The starting design is a 126-residue nanobody that finds no reliable pose on its target, a DUF1508 domain-containing protein from Chryseobacterium. All structures and outcomes here are computed predictions about the interface, not measurements.

Target sequence: MAKYIIRKSFDGKYWWVLIAPNGDNLLTSDAYTSKEGCLNGVQTSKESLKDSNFKMLMTARKYEPYFTQIADNYQILARSEIYPAAYARDAATDTVKNYAADAVIEDLS

Starting nanobody: QVQLVESGGGLVQPGGSLRLSCAASGSDFMFFAHGWYRQAPGKQRELVAHITPNGKINYADSVKGRFTISRDNAKNTVYLQMNSLKPEDTAVYYCNEGDGFFGGRDGLDDDEFASWGQGTQVTVSS

Here is the predicted structure of the unmutated complex.
């Protein structure tokens, strides 16, 4: 099953990752100043699963595909890993759409 | 391809002000981070100011209170307002655009994700 993992960085900020059932990292969030903000970010991520909530991108230097998840208010929630090809990136967005809503939350902060 | 064109550099006396502009094209500007870096002769390039896509801003300690980064998403342009300039601010100033979204969490703009302009010279001398 997929899961959101809550972590705390050395600077005291909170962040989450979404892990696919196969263990792949699908999304890594922006930093939050509080755990409550981070958990609200997870909930927003679970609700931001339309095609319009995903921005398909290429890295600036090597032109490798990745994507970001954006909220309905256009705030960027999270960034994907870098994929070897656009079809792999696109498949990863489908995985987010299929598994994020029901993903469990694991607080390792 | 992302193209970044800096302007606004020049020669100014100590205590003066300059406003740098960086016009971006070829990207979906609002979804990227933007920053200003500077490099004096014989020194390593250093961060001056950085703004994330979500509007989070970081400054180098040496410029806090004197410099202000801003951007205009409608014009695809990032600015650096430099006030109270000192001779030690003399450098080539480079604009960048990249996915510094997570670099701010680690305090770094990742070169893998960044494009750079050609630079604009700022010289502060009496």
């Amino acid at each position: 099953m997929a899961k959101y993992i809550i972590r705390k960085s050395f600077d005291g900020k909170y962040w989450w990752v979404l892990i696919a059932p196969n263990g792949d990292n699908l999304l890594t969030s922006d930093a939050y100043t509080s755990k409550e903000g981070c958990l609200n970010g997870v909930q927003t991520s679970k609700e931001s699963l339309k095609d319009s909530n995903f921005k398909m991108l290429m890295t600036a230097r090597k032109y490798e595909p990745y994507f970001t998840q954006i909220a309905d208010n256009y705030q960027i929630l999270a960034r994907s890993e870098i994929y070897p090809a656009a079809y792999a990136r696109d498949a990863a967005t489908d995985t987010v759409k299929n598994y994020a809503a029901d993903a469990v939350i694991e607080d390792l902060s | 391809q992302v193209q970044l064109v800096e302007s606004g550099g020049g020669l100014v006396q100590p205590g003066g002000s300059l406003r740098l502009s960086c016009a971006a094209s070829g990207s979906d500007f609002m979804f990227f981070a933007h920053g200003w870096y500077r490099q004096a002769p014989g020194k390593q390039r250093e961060l001056v100011a950085h703004i994330t896509p979500n509007g989070k801003i970081n400054y180098a300690d040496s410029v806090k209170g004197r410099f202000t980064i801003s951007r205009d998403n409608a014009k695809n342009t990032v600015y650096l307002q430099m006030n109270s300039l000192k001779p030690e601010d003399t450098a080539v100033y480079y604009c960048n655009e990249g996915d510094g979204f997570f670099g701010g969490r680690d305090g770094l703009d990742d070169d893998e994700f960044a494009s750079w302009g050609q630079g604009t010279q700022v010289t502060v001398s009496s």

Numbering runs sequentially along each chain, without an antibody scheme. Residues belong to the nanobody unless called the target's.

What is the expected effect on binding of asparagine in place of Lys56 (CDR2) and glycine in place of Ala114 (CDR3)? They are expected to diminish it. Neither design docks convincingly, so contacts cannot say why.

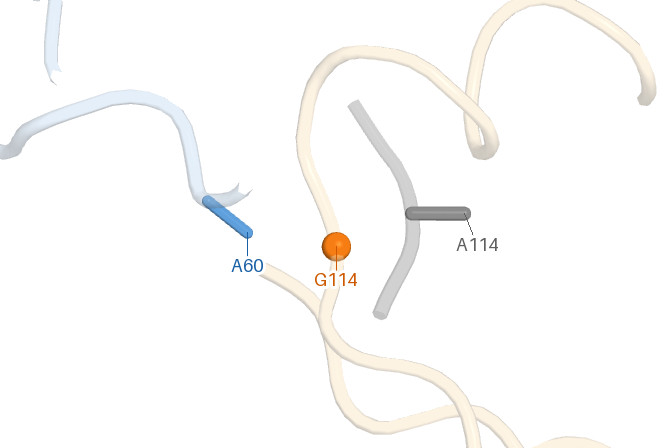
Glycine in place of Ala114, with target Ala60; old side chains are gray, new ones orange and target residues blue. Each close-up shows one of several predicted models, with close polar atoms joined by dashes; the description keeps to bonds found in a majority of the models.

Is the mutant with serine in place of Phe31 (CDR1), methionine in place of Asp99 and leucine in place of Glu112 (both CDR3) an upgrade or a downgrade? A predicted downgrade. It sheds an aromatic ring and two negative charges, but its placement remains uncertain.

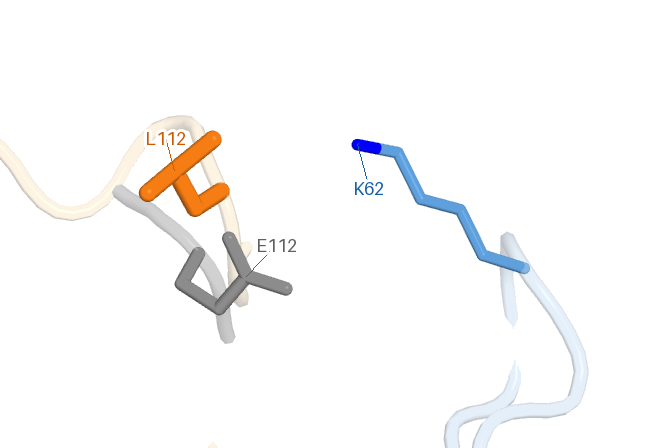
Leucine in place of Glu112, with target Lys62 and the old binder overlaid on the new pose.

Would arginine in place of Asp99, aspartate in place of Glu112 and leucine in place of Phe113 be expected to raise or lower binding? Lower it, most likely. These CDR3 mutations again yield no dependable pose to interpret.

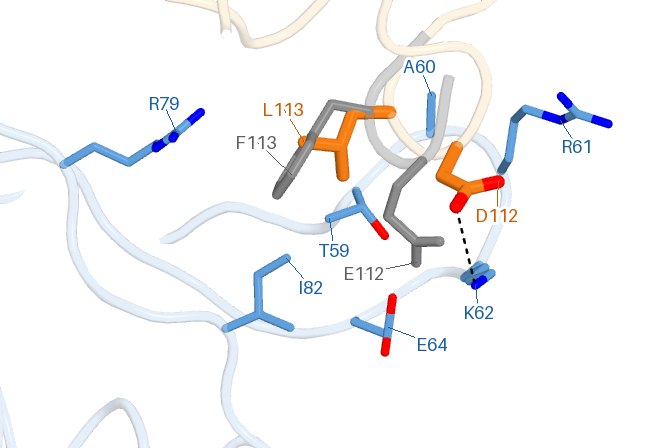
Aspartate in place of Glu112 and leucine in place of Phe113, with target residues including Arg61 and Lys62.

Are tyrosine in place of Phe101 (CDR3) and glutamine in place of Glu112 likely to harm binding? No, they are predicted to be roughly neutral. Adding a hydroxyl and removing a charge leaves the pose unsettled, and the starting design remains the current lead.

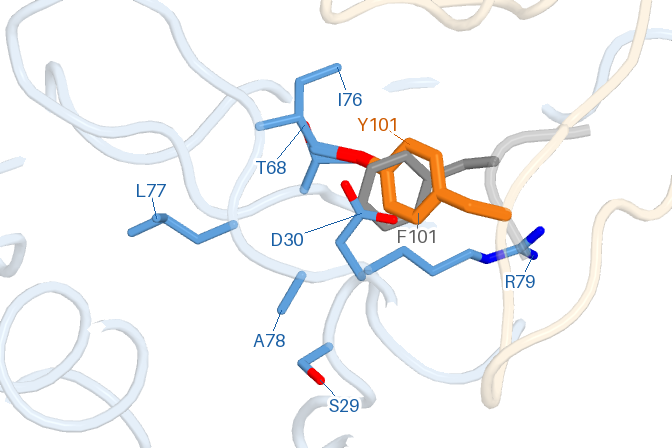
Tyrosine in place of Phe101, with target residues including Asp30, Ile76 and Arg79.

Does the mutant with glutamate in place of Lys56, leucine in place of Phe101 and aspartate in place of Phe113 retain, exceed or fall short of the current lead's binding? It is predicted to fall short, with no trustworthy contacts to explain it.

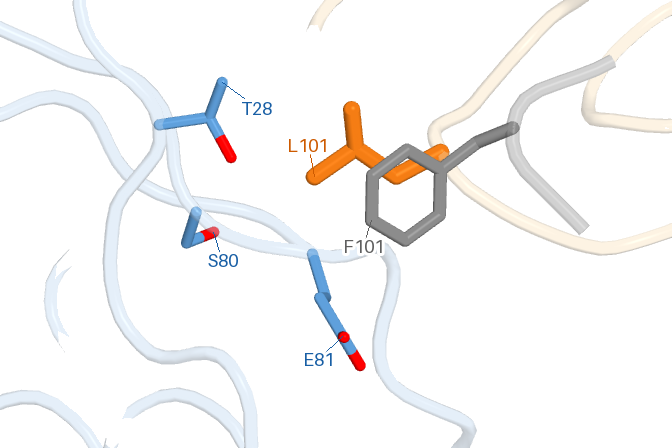
Leucine in place of Phe101, with target Thr28, Ser80 and Glu81 and the old binder overlaid on the new pose.

Is binding worse or better with arginine in place of Phe32 (CDR1), glycine in place of Arg105 (CDR3) and aspartate in place of Phe113? Far better, by prediction, and this becomes the current lead. A defined pose emerges: Arg32 hydrogen-bonds to the backbone of target Met58 and rests against target Ala60. Asp113 forms a salt bridge with target Lys62 and a backbone-to-backbone hydrogen bond with target Arg61, while Gly105 has no consistent partner. An acid plausibly suits this basic loop, but Asp113 was also in the previous mutant, so the credit belongs to the combination.

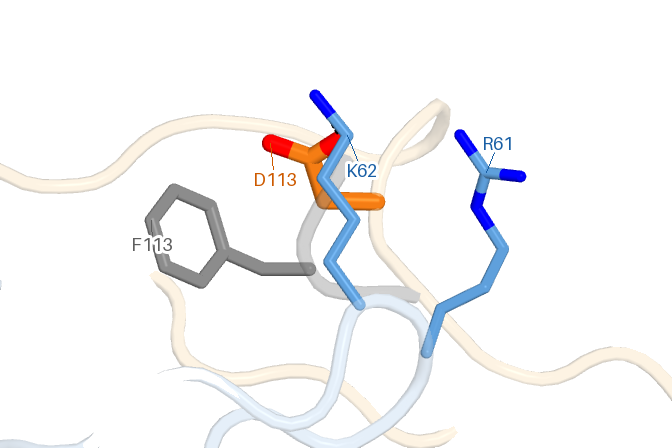
Aspartate in place of Phe113, with target Arg61 and Lys62 and the old binder overlaid on the new pose.

What effect should threonine in place of Arg32 and valine in place of Phe102 (CDR3) have? They are expected to diminish binding. Thr32 loses the arginine's contacts, and Val102 only grazes the target, where the ring lay against its Asp30, Ile76 and Ala78. Both side chains seem too short. Asp99 also trades hydrogen bonds for a salt bridge with target Arg79.

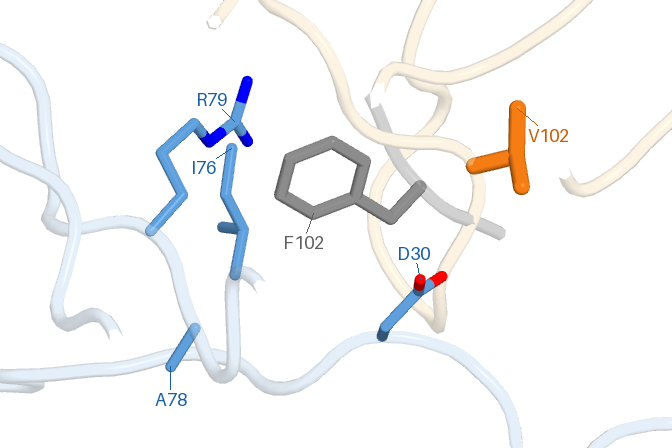
Valine in place of Phe102, with target Asp30, Ile76, Ala78 and Arg79.

Do asparagine in place of Thr52 (CDR2), serine in place of Phe101 and aspartate in place of Ser115 (CDR3) make an upgrade or a downgrade? A large predicted upgrade, and all three carry forward. Their own contacts hardly explain it: Asn52 just brushes target Asp30, Ser101 gives up packing against target Thr28 and Arg79, and Asp115 makes no lasting contact. The benefit may be indirect, since Phe102 now reaches target Arg79 and Arg32 hydrogen-bonds to target Tyr66.

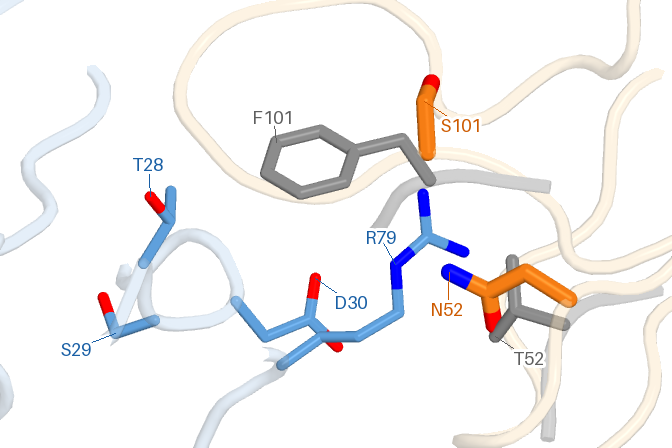
Serine in place of Phe101 and asparagine in place of Thr52, with target Thr28, Ser29, Asp30 and Arg79.

Would arginine in place of Lys56 and valine in place of Asp115 be expected to raise or lower binding? Raise it, most likely, making this the current lead. Arg56 keeps the lysine's salt bridge to target Asp30 and hydrogen bond to the backbone of target Ala31. Val115 adds packing against target Arg61, which may account for the gain, though neither mutation is tested alone.

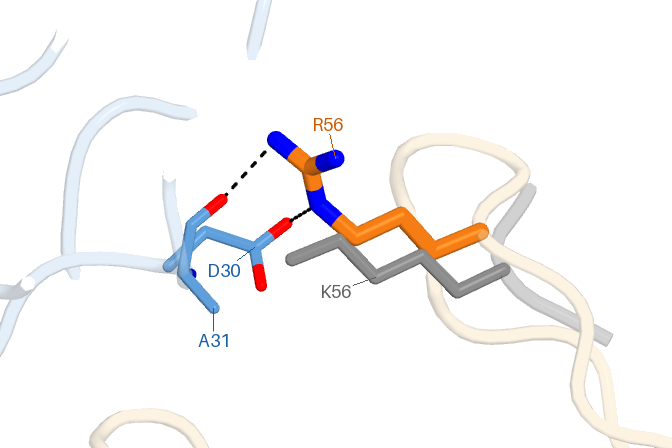
Arginine in place of Lys56, with target Asp30 and Ala31.

Are asparagine in place of Arg32, phenylalanine in place of Asp99 and threonine in place of Gly105 likely to harm binding? Yes, the predicted harm is large. Asn32 loses the hydrogen bonds to target Met58 and Tyr66. Phe99 finds new packing, but its ring cannot replace the aspartate's hydrogen bonds to target Ala60 and Tyr66. Thr105 drops the backbone hydrogen bond that glycine now makes to target Lys13.

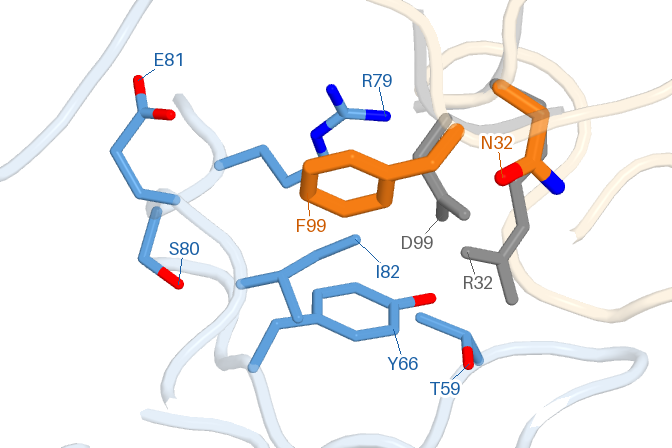
Phenylalanine in place of Asp99 and asparagine in place of Arg32, with target residues including Tyr66 and Arg79 and the old binder overlaid on the new pose.

With leucine in place of Phe31, tyrosine in place of Asp99 and serine in place of Phe102, does binding match, exceed or fall short of the current lead's? It is predicted to fall far short, and the pose becomes unreliable. Phe31 had covered target Lys55, Leu57 and Ile76, and removing it along with the Phe102 ring and the Asp99 carboxylate probably strips away too much of the interface.

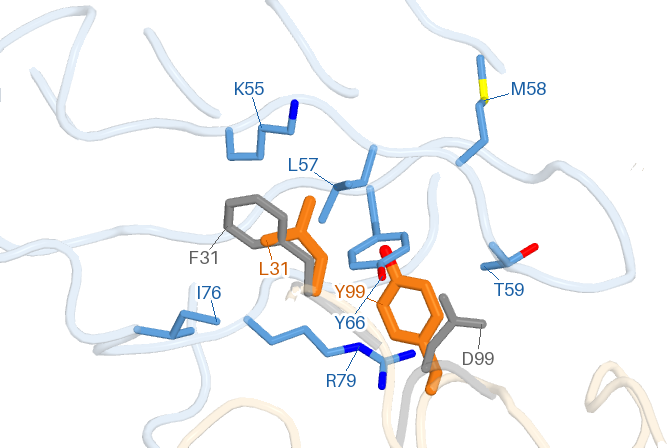
Leucine in place of Phe31 and tyrosine in place of Asp99, overlaid on the earlier pose, with target residues including Leu57 and Tyr66.

Is binding worse or better with glutamate in place of Pro53 (CDR2), asparagine in place of Phe102 and serine in place of Gly104 (CDR3)? Far worse, as modelled. Phe102 spans target Thr28, Ser29, Asp30, Ile76, Ala78 and Arg79, of which Asn102 keeps only Thr28. Closer packing by Glu53 against target Ile76 and Ser104 against target Trp15 apparently cannot compensate.

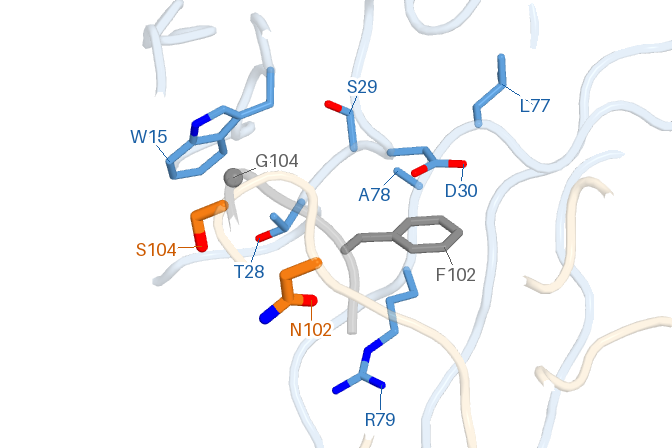
Asparagine in place of Phe102 and serine in place of Gly104, with target residues including Trp15, Thr28 and Arg79.

What is the expected effect of lysine in place of Arg32, leucine in place of Gly104 and valine in place of Gly105? Binding is expected to diminish greatly, with no clear pose left. Lysine keeps the charge but lacks arginine's branched hydrogen-bonding group, and replacing the glycines may crowd or stiffen the loop. These possibilities cannot be separated.

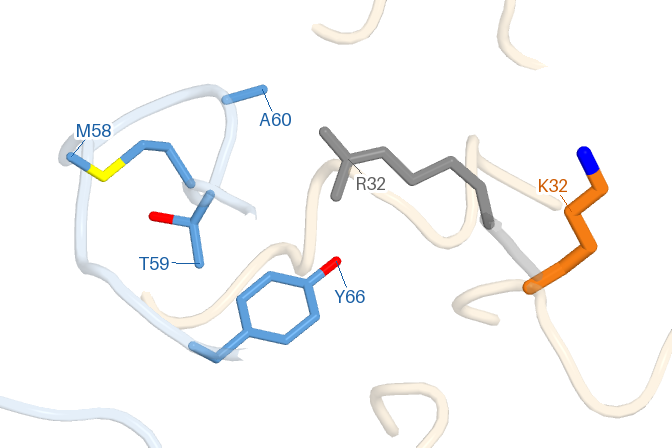
Lysine in place of Arg32, with target Met58, Thr59, Ala60 and Tyr66.

Is the mutant with glutamine in place of Asp113 and glutamate in place of Ala114 an upgrade or a downgrade? A large predicted downgrade, without a settled pose. Neutral glutamine cannot keep the salt bridge to target Lys62, and an acid next door, where alanine only skimmed target Arg61, seems no substitute.

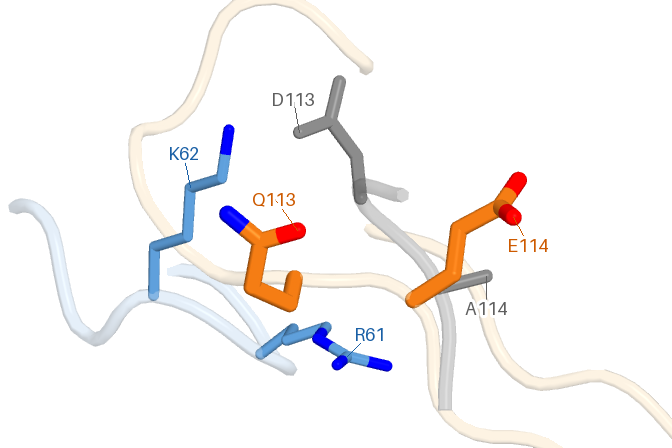
Glutamine in place of Asp113 and glutamate in place of Ala114, overlaid on the earlier pose, with target Arg61 and Lys62.

Would asparagine in place of Arg56 and glutamate in place of Asp99 be expected to raise or lower binding? Lower it, most likely. Asn56 offers target Asp30 a hydrogen bond instead of a salt bridge and misses target Ala31. Glu99 still bonds to target Ala60 but no longer hydrogen-bonds to target Tyr66 or Arg79, suggesting that length matters even when charge is preserved.

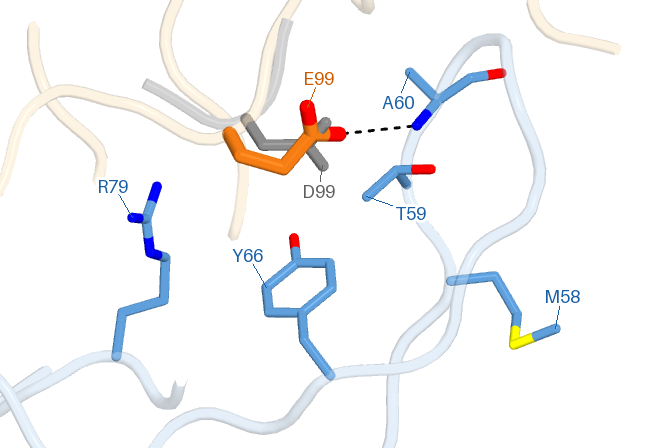
Glutamate in place of Asp99, with target residues including Ala60, Tyr66 and Arg79.

Are asparagine in place of Arg56, glycine in place of Ala114 and serine in place of Val115 likely to harm binding? Yes, severely, by prediction. The salt bridge to target Asp30 goes again, as does the valine's packing against target Arg61. Together these losses appear to outweigh a new backbone hydrogen bond from Gly114 to that arginine.

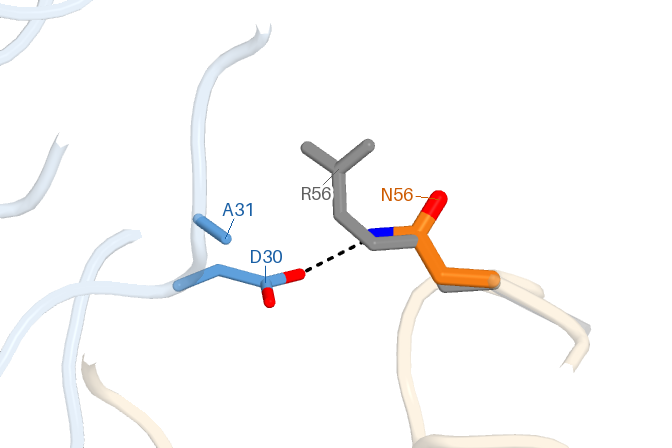
Asparagine in place of Arg56, with target Asp30 and Ala31.

Does the mutant with serine in place of Asp99 and threonine in place of Gly105 retain, exceed or fall short of the current lead's binding? It is predicted to fall far short, and no longer docks reliably. Short, neutral serine probably cannot sustain the aspartate's hydrogen bonds, while threonine may disfavor the backbone shape that reaches target Lys13.

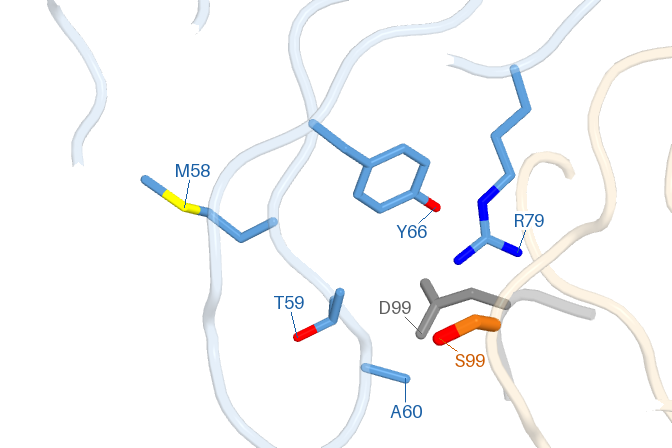
Serine in place of Asp99, overlaid on the earlier pose, with target residues including Ala60, Tyr66 and Arg79.

The best design overall is the ninth mutant, carrying Arg32, Asn52, Arg56, Ser101, Gly105, Asp113 and Val115. It has a confidently modelled interface and is predicted to bind far better than the start.

Final sequence: QVQLVESGGGLVQPGGSLRLSCAASGSDFMFRAHGWYRQAPGKQRELVAHINPNGRINYADSVKGRFTISRDNAKNTVYLQMNSLKPEDTAVYYCNEGDGSFGGGDGLDDDEDAVWGQGTQVTVSS

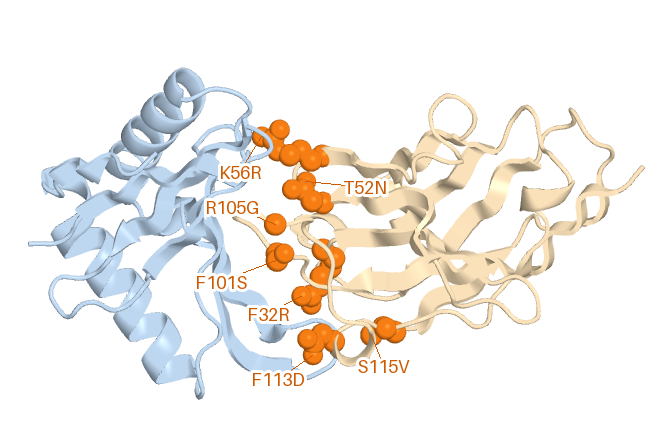
The final complex, with the target pale blue, the nanobody pale orange and side chains that differ from the start as orange spheres.

The predictions favor aromatic rings at 31 and 102 lying against the target's strands, with Arg32 and Asp99 hydrogen-bonding to the target's backbone and its Tyr66. Around these, they favor complementary charges: Asp28 for target Lys55, Asp113 for target Lys62, and a basic residue at 56 for target Asp30, which Asn52 and Asn54 also hydrogen-bond in the final design. A small residue at 101, glycine at 105 and valine at 115 complete the favored combination.

Because the mutations come in groups, these individual preferences are inferences. They argue against shrinking the rings at 31 and 102, neutralizing 56 or 113, adding bulk at the CDR3 glycines, and replacing Arg32 or Asp99, even with a residue of the same charge.